# A minibinder interface on a Microbacteriaceae transcriptional regulator

A tryptophan projects from a strand of the target, a transcriptional regulator from Microbacteriaceae, beside a patch of aliphatic side chains edged with arginines and aspartates. A 74-residue minibinder is modelled against this site. All structures and outcomes described here come from computation, and none has been measured in the laboratory.

Target sequence, possibly one domain of the protein: MAEAAFDELIHAPARLRICGILRRVDQIDFTVLRDTLGIADASLSKHLRALADTGYVSSRKASSAGRTDRRQLTWLTLTPTGRRAFDGHVAALAEIAGEASPQGEAPTGASISAGPVP

Starting binder: SPFEDLDFTDEEIEEIEEDFEEDAPNLSPETRRIMSNALNAVRRMLREGGGPASERIKQYLYIMLQILLFFAPQ

Predicted complex (target, then binder):
Amino acid sequence: MAEAAFDELIHAPARLRICGILRRVDQIDFTVLRDTLGIADASLSKHLRALADTGYVSSRKASSAGRTDRRQLTWLTLTPTGRRAFDGHVAALAEIAGEASPQGEAPTGASISAGPVP
Amino acid sequence: SPFEDLDFTDEEIEEIEEDFEEDAPNLSPETRRIMSNALNAVRRMLREGGGPASERIKQYLYIMLQILLFFAPQ
Repeated sequence: MAEAAFDELIHAPARLRICGILRRVDQIDFTVLRDTLGIADASLSKHLRALADTGYVSSRKASSAGRTDRRQLTWLTLTPTGRRAFDGHVAALAEIAGEASPQGEAPTGASISAGPVP
Repeated sequence: SPFEDLDFTDEEIEEIEEDFEEDAPNLSPETRRIMSNALNAVRRMLREGGGPASERIKQYLYIMLQILLFFAPQ
């Protein structure tokens, strides 16, 4: 249960999209995330470092299946703390954006992520 | 592998592409760009001899599905 809490680190456009994708997929490879976002390797690494330093993202290195492509995959995931922080940030954005969503009305976006910010 | 049990047929890949094209007007410009990047990566990998069993192809397709499901009318 994530309570609404605006998160300055997650609110940066690139980190918001990184967290949005990681929130929807359980794990994703660094190269896939980089190419999907269309950003430079160094840029993604910097954002992931910031998220990891706060405990929101973790990574693990593992070989791909099979020996043909032995490139190490860097698997990225939101930690439980990161998931709660992202969900709280989305709830805070919904409150800021949705003046028609008073405290008496459940954040309607919570059901399907009404405010997807990939 | 978190995607080991996820299988995409060629027909399902075509369906994802068609659904993206149909939903594109409802997507923000940035979301359309993300979808196009993923689709282009899949197309490139398939041309280079990759298959639907490739872990990266599965990841790209899974991302596209998650975005489409969010915007799909029920």

In the starting model, binder helix 3 lies across target I21, V25, I28 and V32, helix 2 runs past target R17 and T36, and the N-terminal loop rests against target W75. Each variant carries mutations in the binder and is compared with the incumbent, the best design up to that point.

## The aliphatic patch and its flanks

The first variant, I63M with F71M, scores far below the starting design and yields no reliable pose. Binder I63 ordinarily sits against target I21 and I28, while F71 has no lasting contact with the target. A flexible methionine may fill the patch less well than a branched isoleucine, though replacing F71 could also disturb the binder itself.

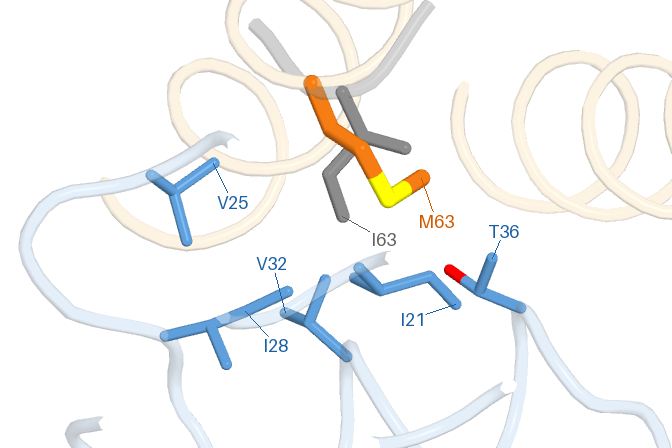
I63M near target I21, V25, I28, V32 and T36, with the old side chain in gray, the new one in orange and target residues in blue. Here and below, any dashes link polar atoms that lie close in one sampled model; the text counts only contacts that most of the models share.

The combination of I34L, Y62Q and F70D is strongly disfavored by the calculation. In the incumbent, I34 rests on target T36, Y62 covers target V25, and F70 only grazes target R24. Two aromatic rings give way to polar groups, plausibly reducing nonpolar packing, but the variant's placement is too uncertain to confirm this.

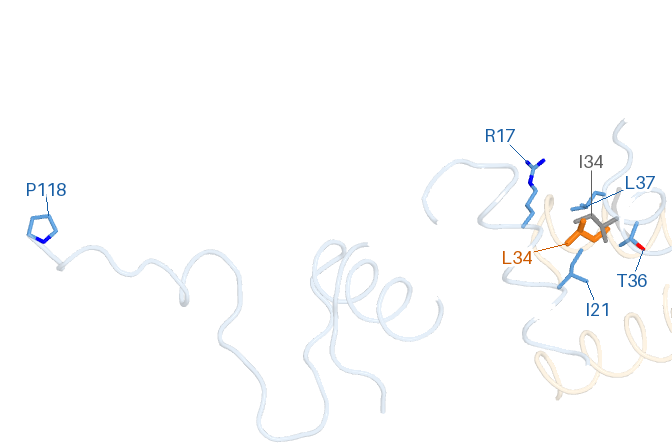
I34L beside target R17, I21, T36 and L37.

With T31F, R44F and Y62Q, the design again falls far below the incumbent and cannot be docked with confidence. Binder T31 has no stable partner, and R44 merely brushes target D35. The recurrence of Y62Q suggests that target V25 benefits from an aromatic cover, although two new phenylalanines could cause trouble of their own.

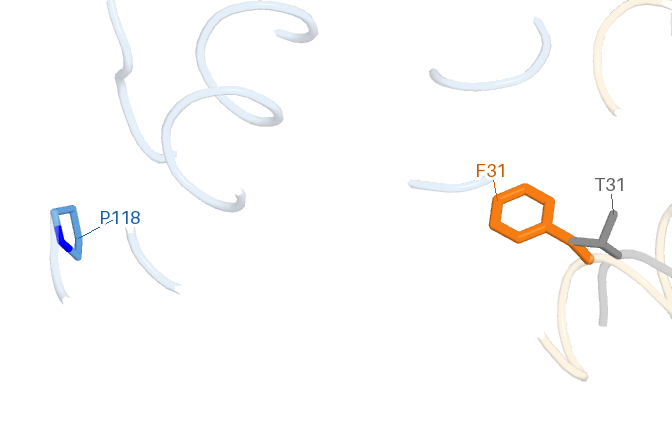
T31F near target P118.

## The charged residues R17, D29 and D35

Pairing E30Q with Y60L scores below the incumbent. Binder E30 forms a salt bridge with target R17, whereas the neutral glutamine scarcely reaches it. Leucine at position 60 keeps the tyrosine's packing on target V32 but loses both its packing and its hydrogen bond with target D35. The binder shifts, bringing A41 against target D35 and breaking the hydrogen bond from R33 to the backbone of target L37. Either lost polar anchor could account for the decline.

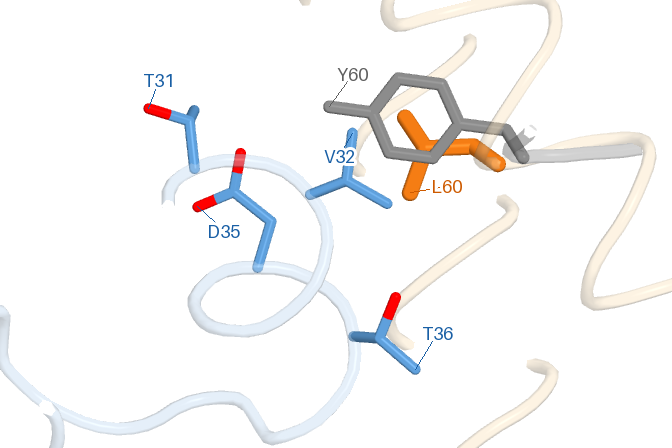
Y60L among target T31, V32, D35 and T36.

The calculation heavily disfavors E30Q, T31V and Q66M together, and no dependable pose emerges. The charge facing target R17 is again removed, and Q66, which lay against target R24, becomes nonpolar. Since the previous E30Q variant still docked, that mutation is probably not the whole explanation.

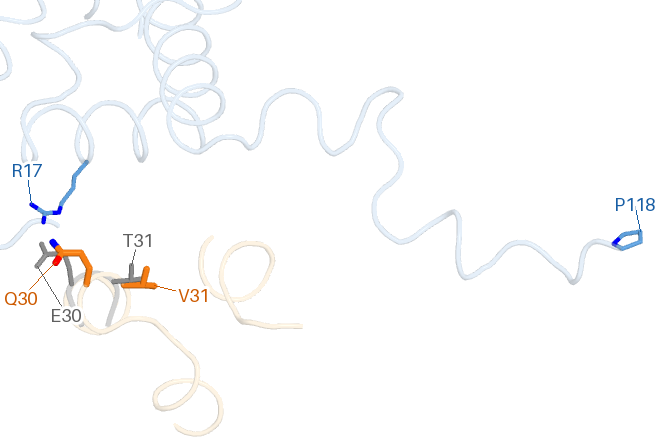
E30Q and T31V with target R17 and P118.

E30D, Q59R and Q74F place the design far beneath the incumbent, with its position on the target unresolved. Aspartate keeps the charge at position 30 but shortens its reach, and Q74 has no regular target contact. Binder Q59 nestles among target I28, D29, V32 and W75 and hydrogen-bonds to the backbone of D29. Arginine might seem suited to a nearby aspartate, but it may be too long to reproduce this backbone contact.

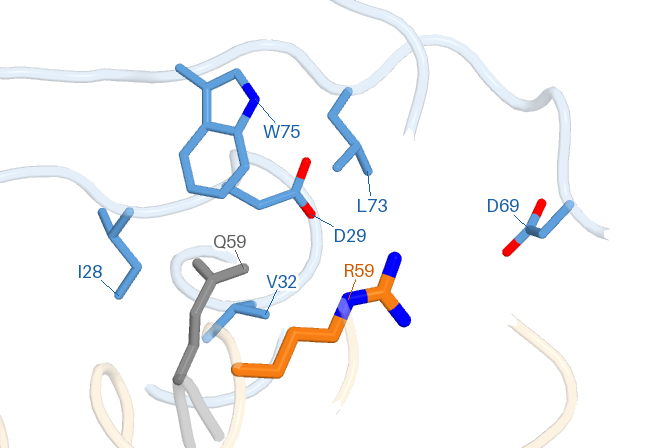
Q59R, laid onto the earlier pose, among target I28, D29, V32 and W75.

A variant bearing Y60W and F70Y is also strongly disfavored and lacks a credible pose. Both positions remain aromatic, but tryptophan is bulkier than tyrosine and has no hydroxyl to offer target D35. Because F70 is peripheral, position 60 is the likelier cause.

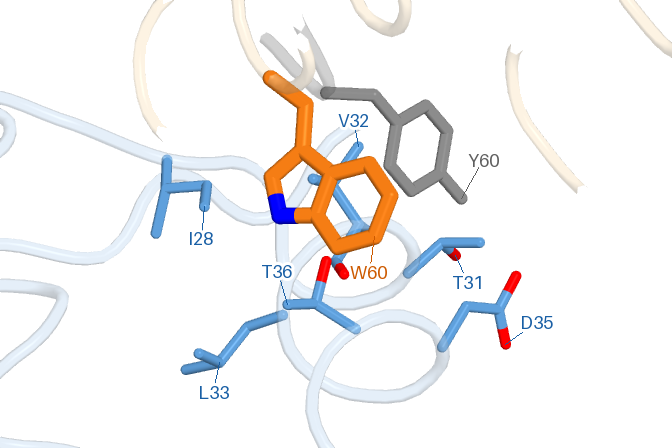
Y60W, laid onto the earlier pose, near target T31, V32, D35 and T36.

## The target backbone at D29, T36 and L37

I34T, Q59F and F70Y jointly score far below the incumbent, leaving the complex poorly defined. Threonine offers less nonpolar surface to target T36 than isoleucine does. Phenylalanine at position 59 might suit the greasy walls formed by target I28, V32 and W75, yet its ring cannot hydrogen-bond to the backbone of target D29.

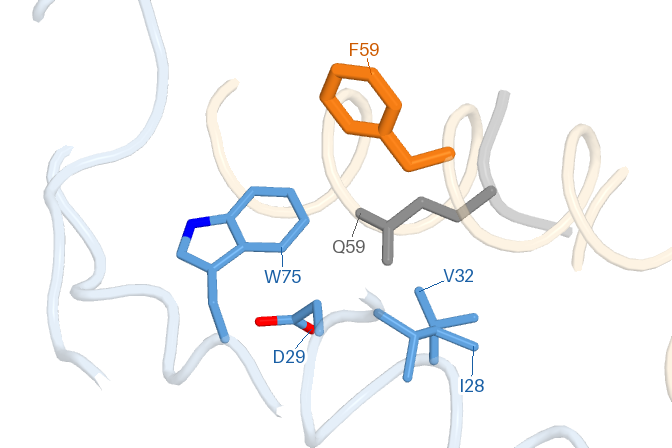
Q59F, laid onto the earlier pose, beside target I28, D29, V32 and W75.

Introducing R33K, N37P and E55R is sharply disfavored, and the binder finds no convincing placement. In the incumbent, R33 and N37 hydrogen-bond to the backbones of target L37 and T36, respectively, and E55 lies against target W75. Proline removes the side-chain amide and probably distorts helix 2, while the charge reversal at position 55 is a further possible cause.

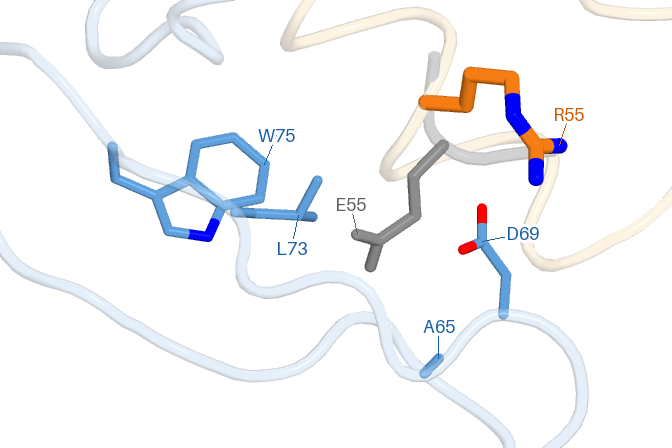
E55R, laid onto the earlier pose, near target A65, D69, L73 and W75.

Q59M with F70N falls far short of the incumbent and gives no trustworthy pose. Methionine is close to glutamine in size but lacks the amide that engages the backbone of target D29. The results with arginine, phenylalanine and methionine are all consistent with a need for both fit and hydrogen bonding here, although none tests position 59 alone.

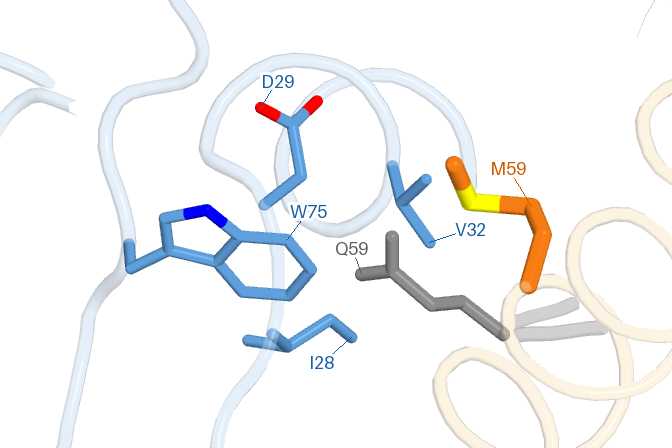
Q59M, laid onto the earlier pose, with target I28, D29, V32 and W75.

The set E30A, R33W and Q66N scores far below the incumbent. Alanine forfeits the salt bridge and most contact with target R17. Tryptophan lies against target L37 and G38 in place of the arginine's backbone hydrogen bond, and residue 66 moves from target R24 to V25. The new packing apparently does not repay the lost polar interactions.

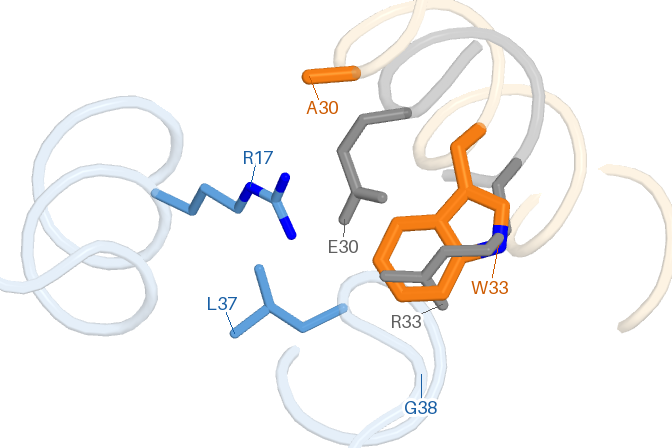
R33W and E30A near target R17, L37 and G38.

## The arginines R24 and R71

P52I with F70E is favored by the calculation and becomes the incumbent. Where P52 had no steady partner, isoleucine packs against target R71, whose long side chain offers nonpolar surface. Glutamate replaces the glancing contact of F70 with a salt bridge to target R24. Each end of helix 3 thus gains an interaction, and the credit cannot be divided. The earlier acidic replacement, F70D, was shorter and came with other mutations, so it is not a clean comparison.

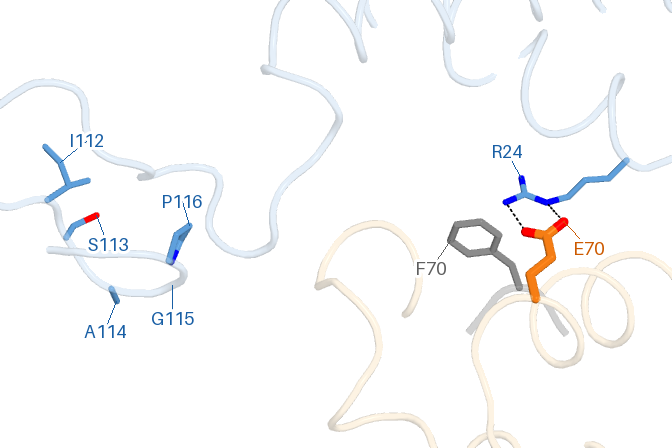
F70E beside target R24 and the segment from I112 to P116.

Adding T9S, M45A and A53E scores above this new incumbent, and all three are carried forward. Positions 9 and 45 have no persistent target contact before or after. Position 53, previously unengaged, now forms a salt bridge with target R71, despite approaching the like charge of target D69. Binder I52 also gains a backbone hydrogen bond to target D69 and packing on target L73. A53E is the most plausible contributor, though indirect effects of the other two remain possible.

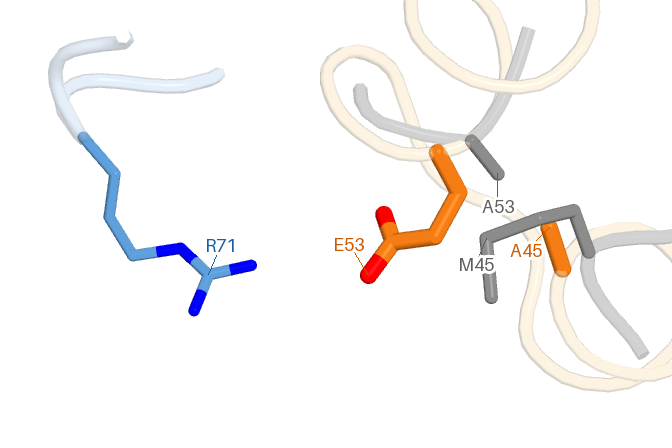
A53E and M45A, shown with target R71.

## The middle of helix 3 and the binder's periphery

The conservative pair Y60F and I63L is strongly disfavored, with no well-determined pose. Phenylalanine lacks only the hydroxyl that bonds to target D35, and leucine moves the branch point of the side chain facing target I21 and I28. The changes are chemically small, but both lie at the center of the interface.

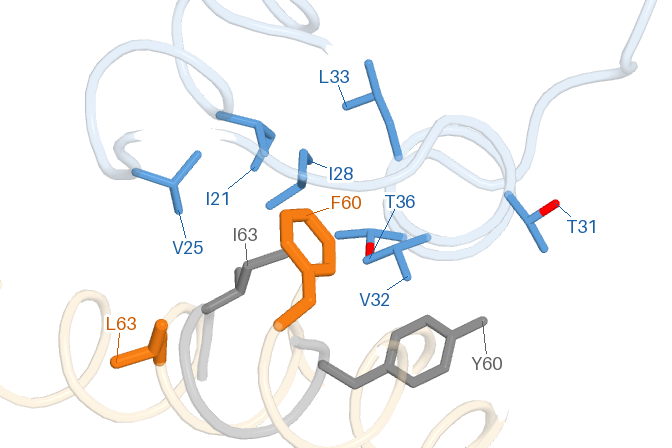
Y60F and I63L, laid onto the earlier pose, near target I21, I28, V32 and T36.

I63L with Q66R scores about level with the incumbent and is not retained. Leucine keeps contact with target I21 but exchanges I28 for R24 and T36. Arginine hydrogen-bonds to the backbone of target R24, a residue that Q66 by now hardly touches. Binder I34 moves from target I21 to T36, and binder E55 and R56 reach target L73. Leucine is therefore tolerable in this setting, which implicates Y60F in the preceding variant, unless Q66R is masking a cost.

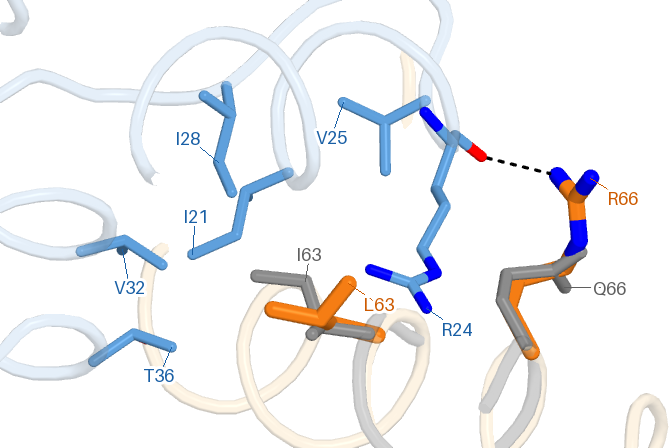
I63L and Q66R near target I21, R24, V25, I28 and T36.

The calculation disfavors F8L combined with E48R. Neither position holds a contact with the target in either form. Nevertheless, binder F3 leaves target W75 and I52 leaves target S64 and L73, while E55 picks up target S64. The effect appears indirect, perhaps because F8 helps position the N-terminal loop.

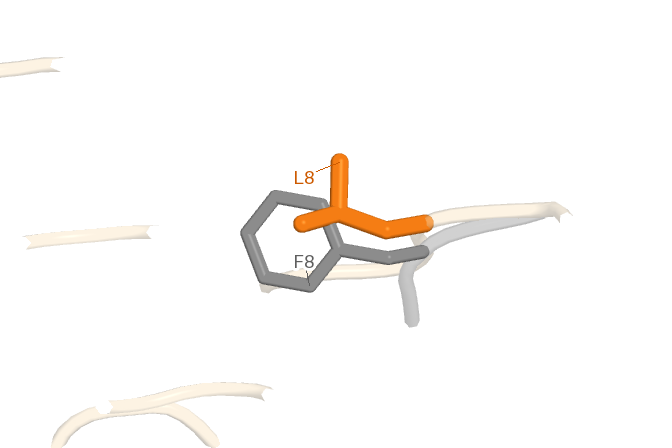
F8L, with no target residue close enough to be drawn.

N26S with E48R scores much the same as the incumbent, which stays in place. Both positions remain without regular target contacts. The apparent tolerance of E48R here makes F8L the likelier source of the previous decline.

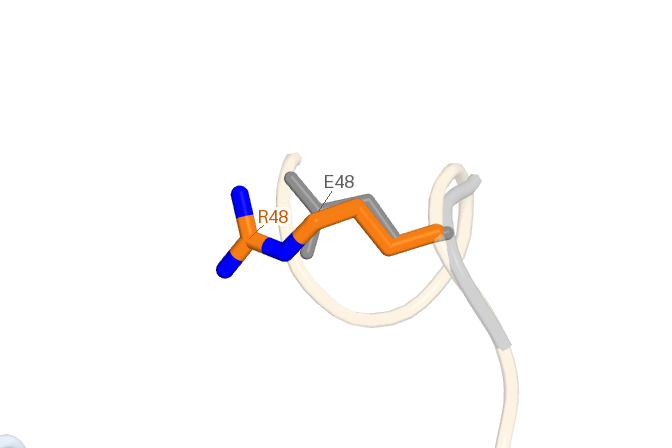
E48R, with no target residue close enough to be drawn.

Together, Y60F, Y62G and I63L score far below the incumbent. Phenylalanine keeps target V32 but loses D35, glycine gives up target V25 and only skims R24, and leucine trades target I28 for T36. The pose shifts, pulling binder P2 off target Q27 and W75, and F3 off W75. Glycine may also weaken the helix, so several causes are plausible.

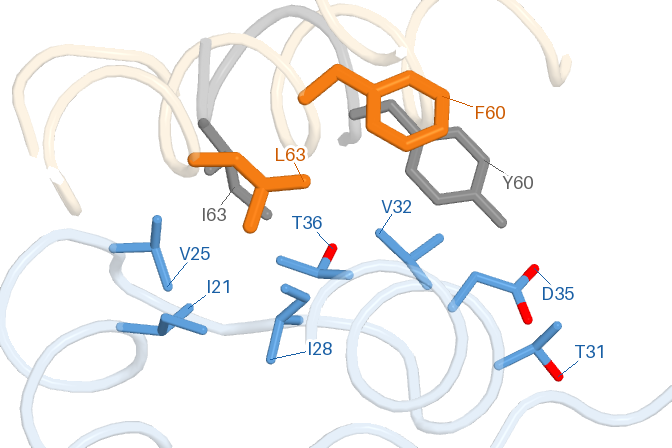
I63L and Y60F near target I21, V25, I28, V32, D35 and T36.

## What the target asks of a binder

The best design carries T9S, M45A, P52I, A53E and F70E. It scores far above the starting design, and its interface is predicted with confidence.

Final binder: SPFEDLDFSDEEIEEIEEDFEEDAPNLSPETRRIMSNALNAVRRALREGGGIESERIKQYLYIMLQILLEFAPQ

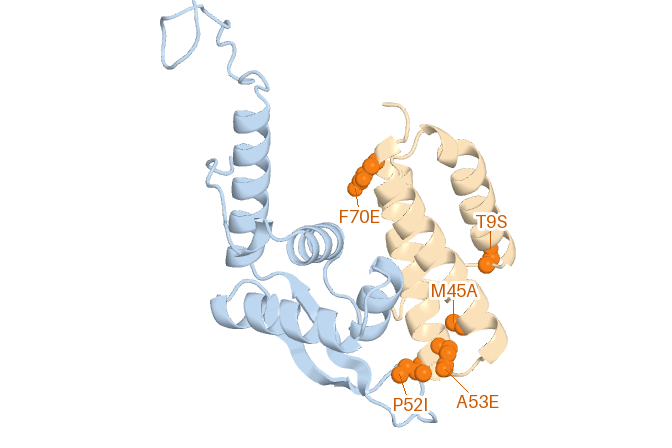
The final complex, with the target in pale blue, the binder in pale orange and side chains that differ from the start as orange spheres.

The predictions favor a binder whose helix 3 combines nonpolar packing with well-placed polar groups, although no mutation was assessed alone. Position 59 appears to need a glutamine that packs on target V32 and W75 while bonding to the backbone of D29. Position 60 suits a tyrosine that covers target V32 and bonds to D35. An aromatic residue at 62 covers target V25, and a branched aliphatic residue at 63 meets target I21.

Around this center, the favored design has complementary charges: binder E30, E53 and E70 pair with target R17, R71 and R24, and binder R44 and R56 with target D35 and D29. Binder I52 packs against the target's S64–L73 region, N37 bonds to the backbone of target T36, and P2 and F3 rest on target W75.

The calculations argue against exchanging these polar anchors for nonpolar bulk, removing the hydroxyl of Y60, or placing proline or glycine within the contacting helices. They also counsel care with binder residues such as F8, which may support the interface without touching the target.